# Mutating a nanobody against a Rhizobium FCD domain-containing protein

The target was an FCD domain-containing protein from Rhizobium, possibly a single domain of it.

Target sequence: MAEKEASSESFQIGLKSLLDRHPELRPYVPVASRWTELIETYGDALMAKAKWQSDTSDHEMILDHYVAVCDELEATLLANFRAEGW

Starting nanobody, numbered sequentially rather than by an antibody scheme: QVQLQESGGGLVQPGGSLRLSCAASGFTIIYYQMNWVRQAPGEGREWVSSISDEGDEEYYADSVKGRFTIARDNVKNTLYLLMDSLKSDDTAVYYCARGPAVIRHRRRVYLSWGQGTQVTVSS

All structures and binding outcomes described here were computed, not measured.

## Round 1: Y31F, D53G, R106G

In the starting nanobody, Y31 in CDR1 lay against target H65 and made a backbone hydrogen bond to it. D53 in CDR2 had no stable contact, and R106 in CDR3 formed a salt bridge with target E3.

The binder with Y31F, D53G and R106G was predicted to bind less avidly than the parent sequence, which was kept. No reliable bound structure emerged. Losing the salt bridge may have mattered in this background, but the three effects could not be separated.

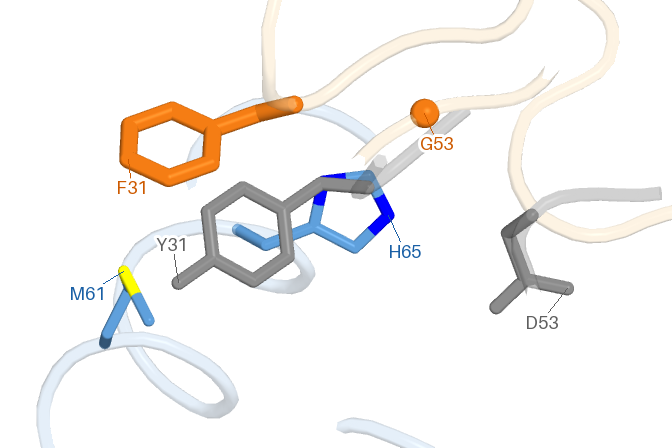
Y31F and D53G are shown with target M61 and H65, with old side chains in gray, new ones in orange and target residues in blue. Throughout, dashed lines are the polar contacts of just the one model drawn; some don't hold up in repeat predictions, and the text doesn't count them.

## Round 2: R106L, R108Q, L111I

These mutations all fell in CDR3. R106 had paired with target E3, R108 had grazed target E37, and L111 had rested against target E72 and L73.

The variant's predicted affinity trailed that of the parent sequence, and it was dropped. It could not be placed on the target with confidence. Leucine cannot form a salt bridge, and isoleucine branches closer to the backbone than leucine, so either charge at 106 or shape at 111 could have contributed.

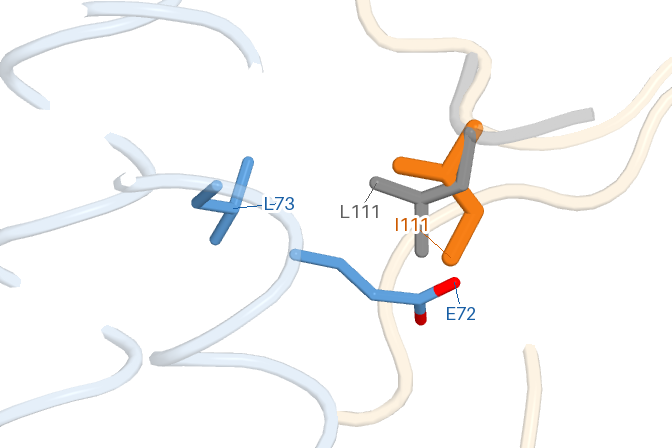
L111I is shown with target E72 and L73, with the variant overlaid on the parent's pose.

## Round 3: E58T, V102F, R106S

E58 in CDR2 had no lasting contact. In CDR3, V102 sat against target D44, A45 and Y66, while R106 paired with target E3.

With E58T, V102F and R106S, the binder was expected to grip the target worse, so the parent sequence stayed. The bound arrangement was uncertain. Phenylalanine may have been too bulky for the valine's site, although the salt bridge was removed at the same time.

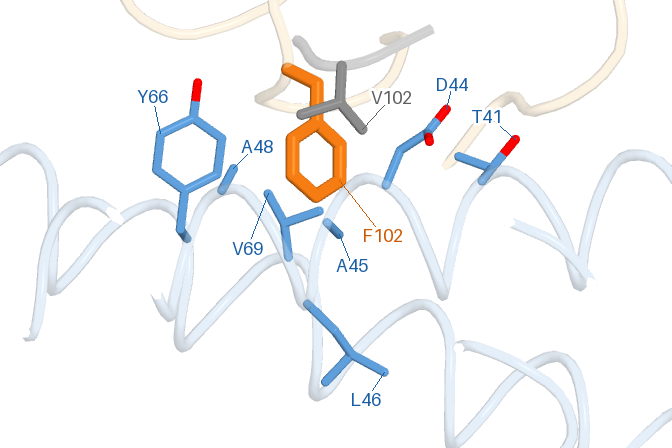
V102F, overlaid on the parent's pose, is shown with target residues including D44, A45 and Y66.

## Round 4: Y31F, Q33R, R107Y

In CDR1, Y31 contacted target H65 and Q33 had no regular partner. R107 in CDR3 lay along target E37 and E40 and formed salt bridges with E40 and D44.

With Y31F, Q33R and R107Y, the binder's modelled hold on the target tightened, and this variant became the parent sequence.

F31 packed against target M61 and H65, while R33 made no stable contact. Y107 kept the packing on target E37 and E40 and hydrogen-bonded to E40. Elsewhere, binder R104 gained packing and a hydrogen bond with target S7, and binder R108 gained a backbone hydrogen bond to target E37. Tyrosine plausibly suited this acidic patch because its ring can cover the glutamates' carbon chains while its hydroxyl bonds to a carboxylate. The gain, however, belonged to the mutations as a set.

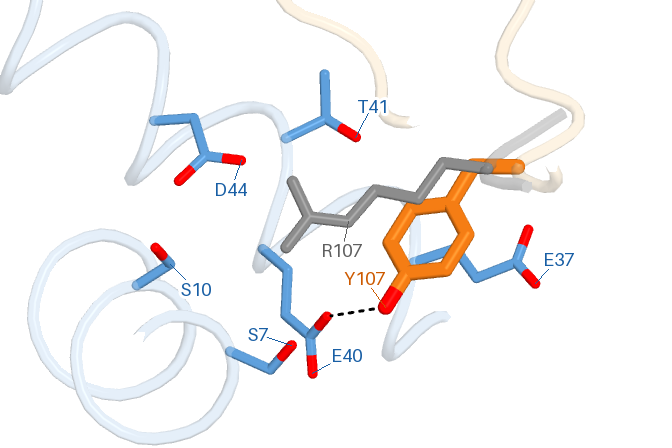
R107Y is shown with target S7, S10, E37, E40, T41 and D44.

## Round 5: D53N, R106S, Y107W

In the new parent sequence, D53 had no stable contact and R106 only brushed target E37. Y107 lay on target E37 and E40, hydrogen-bonding to the latter.

For the variant with D53N, R106S and Y107W, computed target affinity was far lower, and it was discarded. No dependable complex was obtained. Tryptophan is larger than tyrosine and lacks its hydroxyl, so it may have fitted the glutamates poorly.

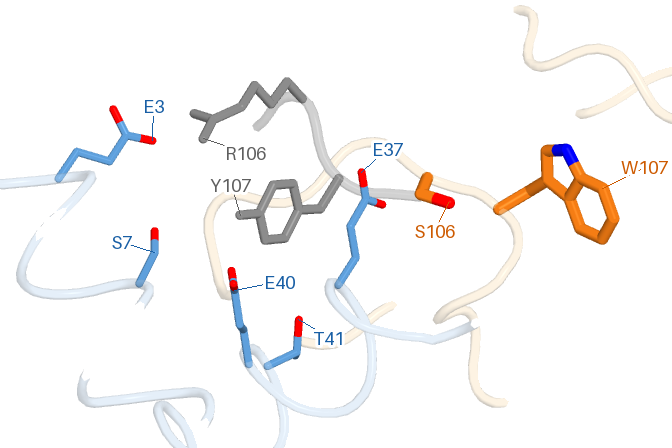
Y107W and R106S, overlaid on the parent's pose, are shown with target residues including E3, E37 and E40.

## Round 6: G99S, I103L, R106G

These CDR3 positions had little contact with the target. G99 had no consistent partner, I103 skimmed target T41, and R106 skimmed target E37.

Modelling of G99S, I103L and R106G indicated greatly improved binding, and all three entered the parent sequence.

L103 now packed against target T41, whereas S99 had no stable contact and G106 still only grazed target E37. Binder P100 gained packing on target V69 and L73, and binder V102 on target Y66. These gains at unchanged residues suggested that the loop had settled better against the target's helices, although no single mutation could be credited.

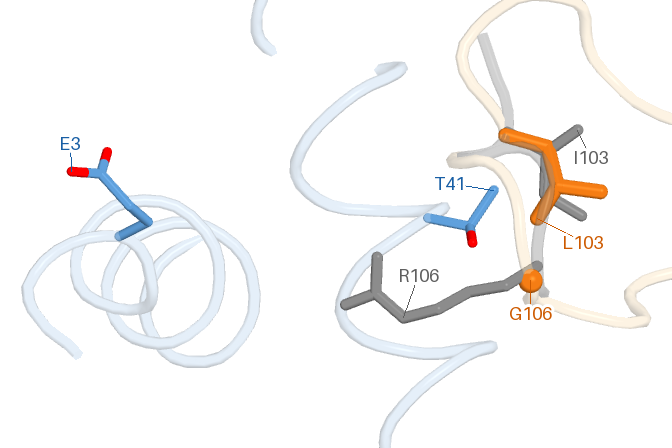
I103L and R106G are shown with target E3 and T41.

## Round 7: F31A, R104K, Y107K

F31 lay against target M61 and H65, with a backbone hydrogen bond to H65. R104 in CDR3 hydrogen-bonded to target S7 and S10 and paired with D44. Y107 covered target E37 and E40.

The binder with F31A, R104K and Y107K was predicted to bind far less avidly than the parent sequence, and was set aside.

A31 scarcely reached target H65. K104 kept the salt bridge to target D44 but lost both serines, and K107 touched target E37 and paired with E40. Positive charge alone thus seemed a poor substitute for aromatic packing and for arginine's ability to donate several hydrogen bonds at once.

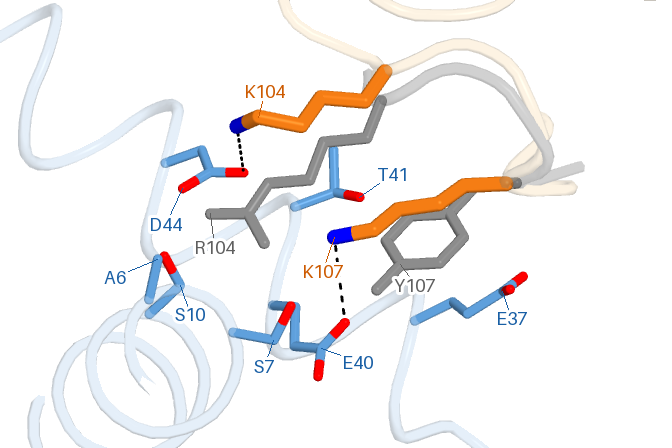
Y107K and R104K are shown with target residues including S7, S10, E37, E40 and D44.

## Round 8: Y32W, V102A, L111N

Y32 in CDR1 rested on target H65 and V69. V102 contacted target D44, A45 and Y66, and L111 contacted target E72 and L73.

The computed affinity conferred by Y32W, V102A and L111N fell far short of that of the parent sequence, which was retained. The variant had no trustworthy placement. Alanine and asparagine probably removed useful nonpolar surface, and tryptophan may have crowded its neighbours.

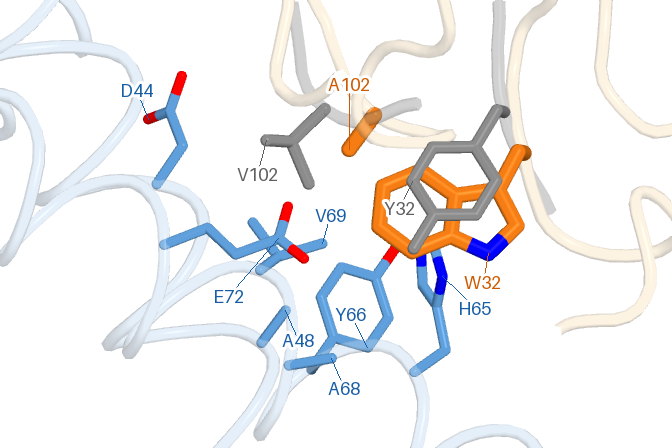
Y32W and V102A are shown with target residues including D44, H65, Y66 and V69.

## Round 9: R33Q, V102F, Y107R

R33Q and Y107R restored starting residues, and V102F enlarged the side chain facing target D44, A45 and Y66. R33 had no stable contact, while Y107 engaged target E37 and E40.

With these mutations, the binder was predicted to grip the target much worse, and none was kept.

Q33 had no regular partner, and R107 regained salt bridges to target E40 and D44. F102 added contacts with target T41 and V69, but binder P100 lost target L73 and binder L111 lost target E72. The ring may have propped the loop away from that helix, so that extra contacts at one position came at its neighbours' expense.

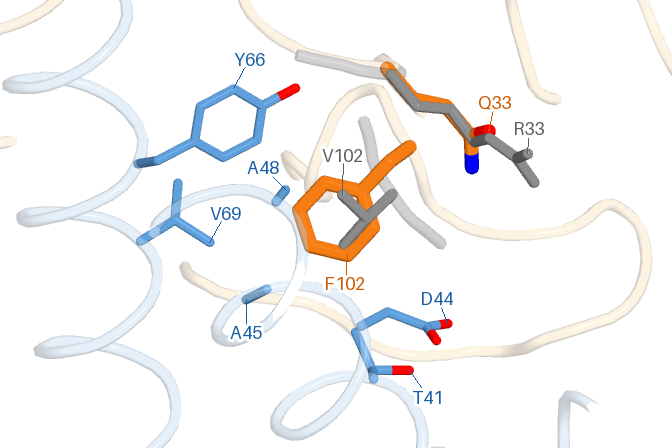
V102F and R33Q are shown with target residues including T41, D44, A45, Y66 and V69.

## Round 10: A101G, V102L, Y107F

A101 in CDR3 had no lasting contact, V102 faced target D44, A45 and Y66, and Y107 packed on target E37 and E40 with a hydrogen bond to E40.

With A101G, V102L and Y107F, the predicted hold on the target loosened sharply, leaving the parent sequence in place.

The binder shifted. G101 grazed target H65, L102 had packing and a backbone hydrogen bond with target Y66, and F107 made only a backbone hydrogen bond to target E37. Binder L103 moved from target T41 to D44 and A45, and binder H105 met target E40. Binder P100 and R104 lost their respective contacts with target L73 and S7. A more flexible backbone or the missing hydroxyl could have let the loop slip, but neither was tested alone.

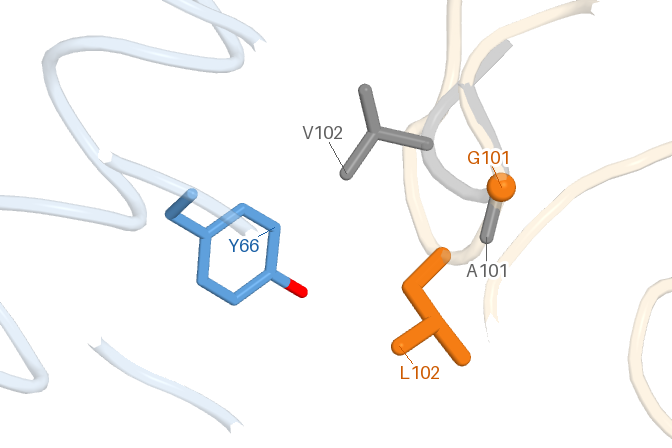
V102L and A101G are shown with target Y66, with the parent binder overlaid on the new pose.

## Round 11: F31E, Y32R, R98K

F31 and Y32 together covered target M61, H65 and V69. R98, at the base of CDR3, formed a salt bridge with target E72.

Predicted target affinity was far lower for the variant with F31E, Y32R and R98K, and it was not carried forward. Its position on the target was unresolved. Charged side chains probably suited this largely nonpolar patch less than rings did, and the shorter lysine may have reached target E72 less easily.

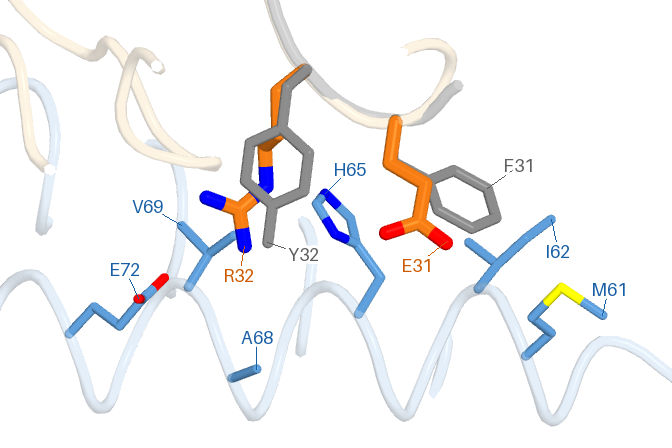
F31E and Y32R, overlaid on the parent's pose, are shown with target residues including M61, H65, V69 and E72.

## Round 12: I29F, I30G, V102L

Neither I29 nor I30 in CDR1 contacted the target consistently. V102 sat against target D44, A45 and Y66.

Modelling of I29F, I30G and V102L pointed to improved binding, and the variant became the parent sequence.

F29 and G30 made no stable contacts, and L102 had the same partners as valine, so the contacts did not explain the gain. Leucine may have filled the site more snugly, or CDR1 may have changed shape. V102L had also appeared in round 10, a reminder that a mutation should not be judged from one combination.

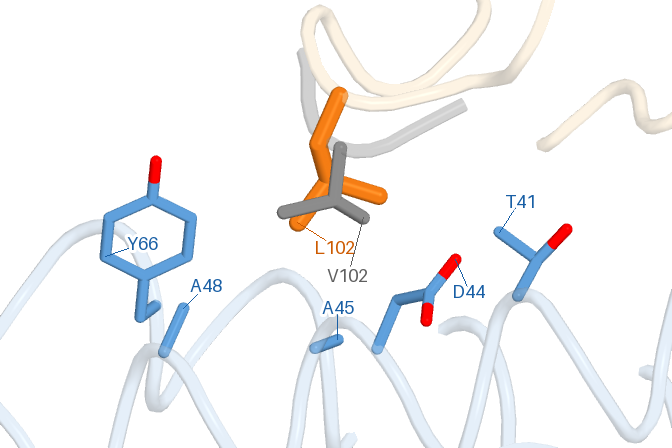
V102L is shown with target T41, D44, A45, A48 and Y66.

## Round 13: F31Y, L102I, Y107R

F31 touched target M61 and H65, L102 touched target D44, A45 and Y66, and Y107 engaged target E37 and E40.

The binder with F31Y, L102I and Y107R was expected to bind less avidly than the parent sequence, which was kept.

Y31 retained target H65 but not M61, and I102 kept leucine's partners. R107 preserved the packing, hydrogen-bonded to target S7 and paired with E40 and D44, while binder R104 lost a salt bridge it had made with target E40. The two arginines may have competed for the same acidic patch.

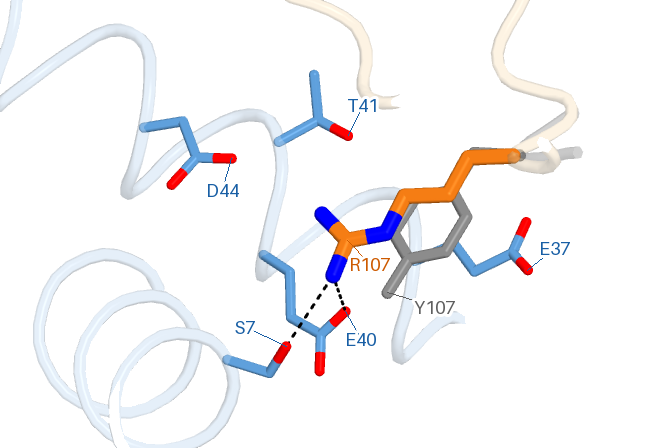
Y107R is shown with target S7, E37, E40, T41 and D44.

## Round 14: F31S, L102M, L111D

These mutations replaced three nonpolar residues: F31 on target M61 and H65, L102 on target D44, A45 and Y66, and L111 on target E72 and L73.

The affinity predicted for the variant lagged far behind that of the parent sequence, and it was dropped. No reliable complex was found. Serine probably gave up the ring's packing, and aspartate at 111 may have been repelled by target E72. The effect of methionine remained unclear.

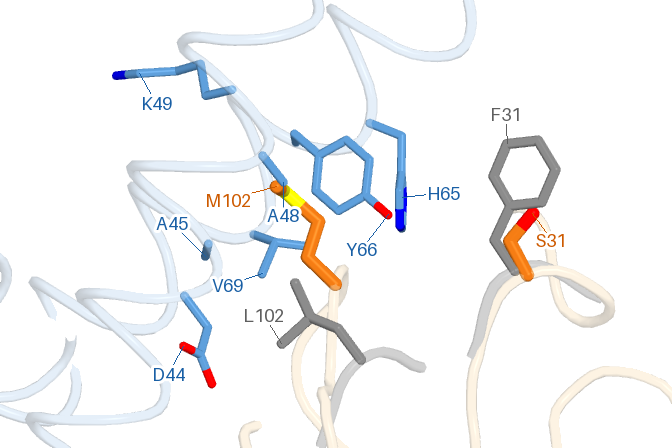
L102M and F31S, overlaid on the parent's pose, are shown with target residues including D44, A45, H65 and Y66.

## Round 15: R104N, R108N, L111Y

R104 linked target S7 and S10, through hydrogen bonds, with E40 and D44, through salt bridges. R108 made a backbone hydrogen bond to target E37, and L111 lay on target E72 and L73.

With R104N, R108N and L111Y, the binder's computed grip was much worse, so the parent sequence stood. The bound geometry was uncertain. Asparagine, short and neutral, was unlikely to reproduce the R104 network, and tyrosine may have been too large at 111.

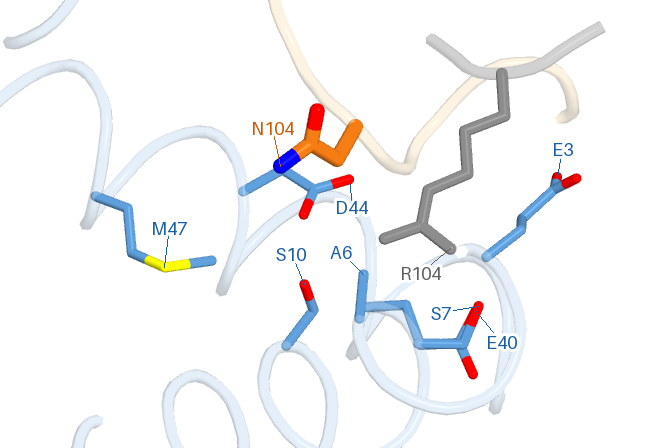
R104N, overlaid on the parent's pose, is shown with target residues including S7, S10, E40 and D44.

## Round 16: D53N, E58T, Y107R

D53 and E58 in CDR2 had no stable contacts. Y107 packed against target E37 and E40 and hydrogen-bonded to E40.

With D53N, E58T and Y107R, the modelled hold on the target loosened, and the parent sequence was retained.

N53 and T58 gained no partners. R107 again reached target S7, E37, E40 and D44, and binder R104 again lost its salt bridge to target E40. Because only position 107 among the three contacted the target, this supported the idea of competing arginines, though indirect CDR2 effects remained possible.

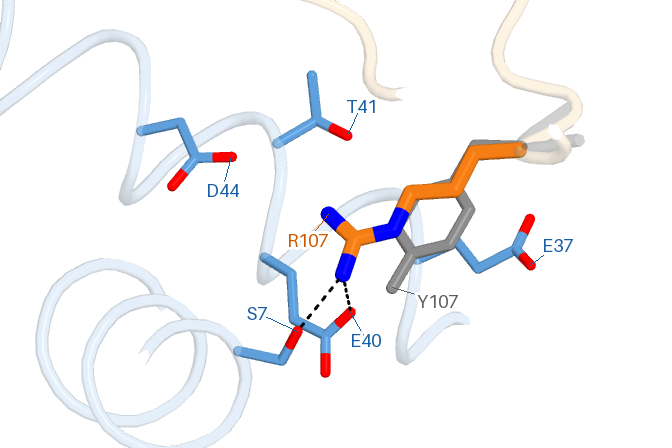
Y107R is shown alongside target S7, E37, E40, T41 and D44.

## What the predictions favored

The best design came from round 12 and carried I29F, I30G, Y31F, Q33R, G99S, V102L, I103L, R106G and R107Y. It was predicted to bind far better than the starting nanobody, with a confidently modelled interface.

Final sequence: QVQLQESGGGLVQPGGSLRLSCAASGFTFGFYRMNWVRQAPGEGREWVSSISDEGDEEYYADSVKGRFTIARDNVKNTLYLLMDSLKSDDTAVYYCARSPALLRHGYRVYLSWGQGTQVTVSS

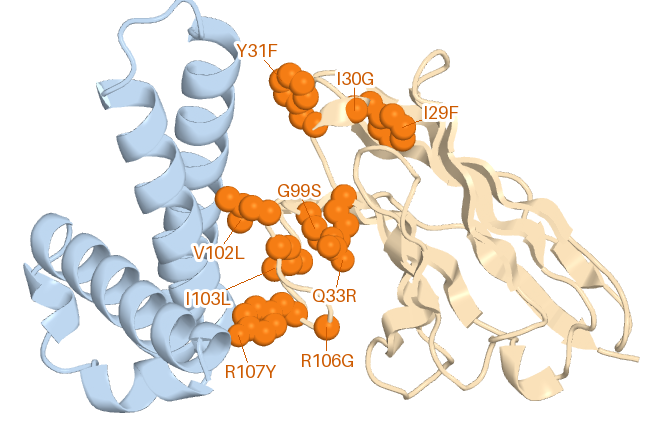
The final complex is shown with the target in pale blue, the binder in pale orange and side chains that differ from the start as orange spheres.

The predictions favored a binder that met the target's helices with aromatic residues in CDR1 and medium-sized nonpolar residues in CDR3. Binder F31 and Y32 covered target M61, H65 and V69. In CDR3, P100 lay on target V69 and L73, L102 on target D44, A45 and Y66, L103 on target T41, V109 on target E37 and L38, and L111 on target E72 and L73.

The favored polar contacts were specific. Arginine at 98 paired with target E72, arginine at 104 joined target S7 and S10 to E40 and D44, and tyrosine at 107 both covered and hydrogen-bonded to target E40. Binder R108 added a backbone hydrogen bond to target E37, while position 106 needed no side chain in this design.

Since mutations always came in groups, the patterns to avoid were inferred from combinations. The predictions disfavored small or charged residues in place of the CDR1 rings at 31 and 32, alanine or phenylalanine at 102, and every replacement tried for R104, Y107 or L111. Although the target surface was acidic, a positive charge at 107 was predicted to serve less well than a tyrosine working alongside R104.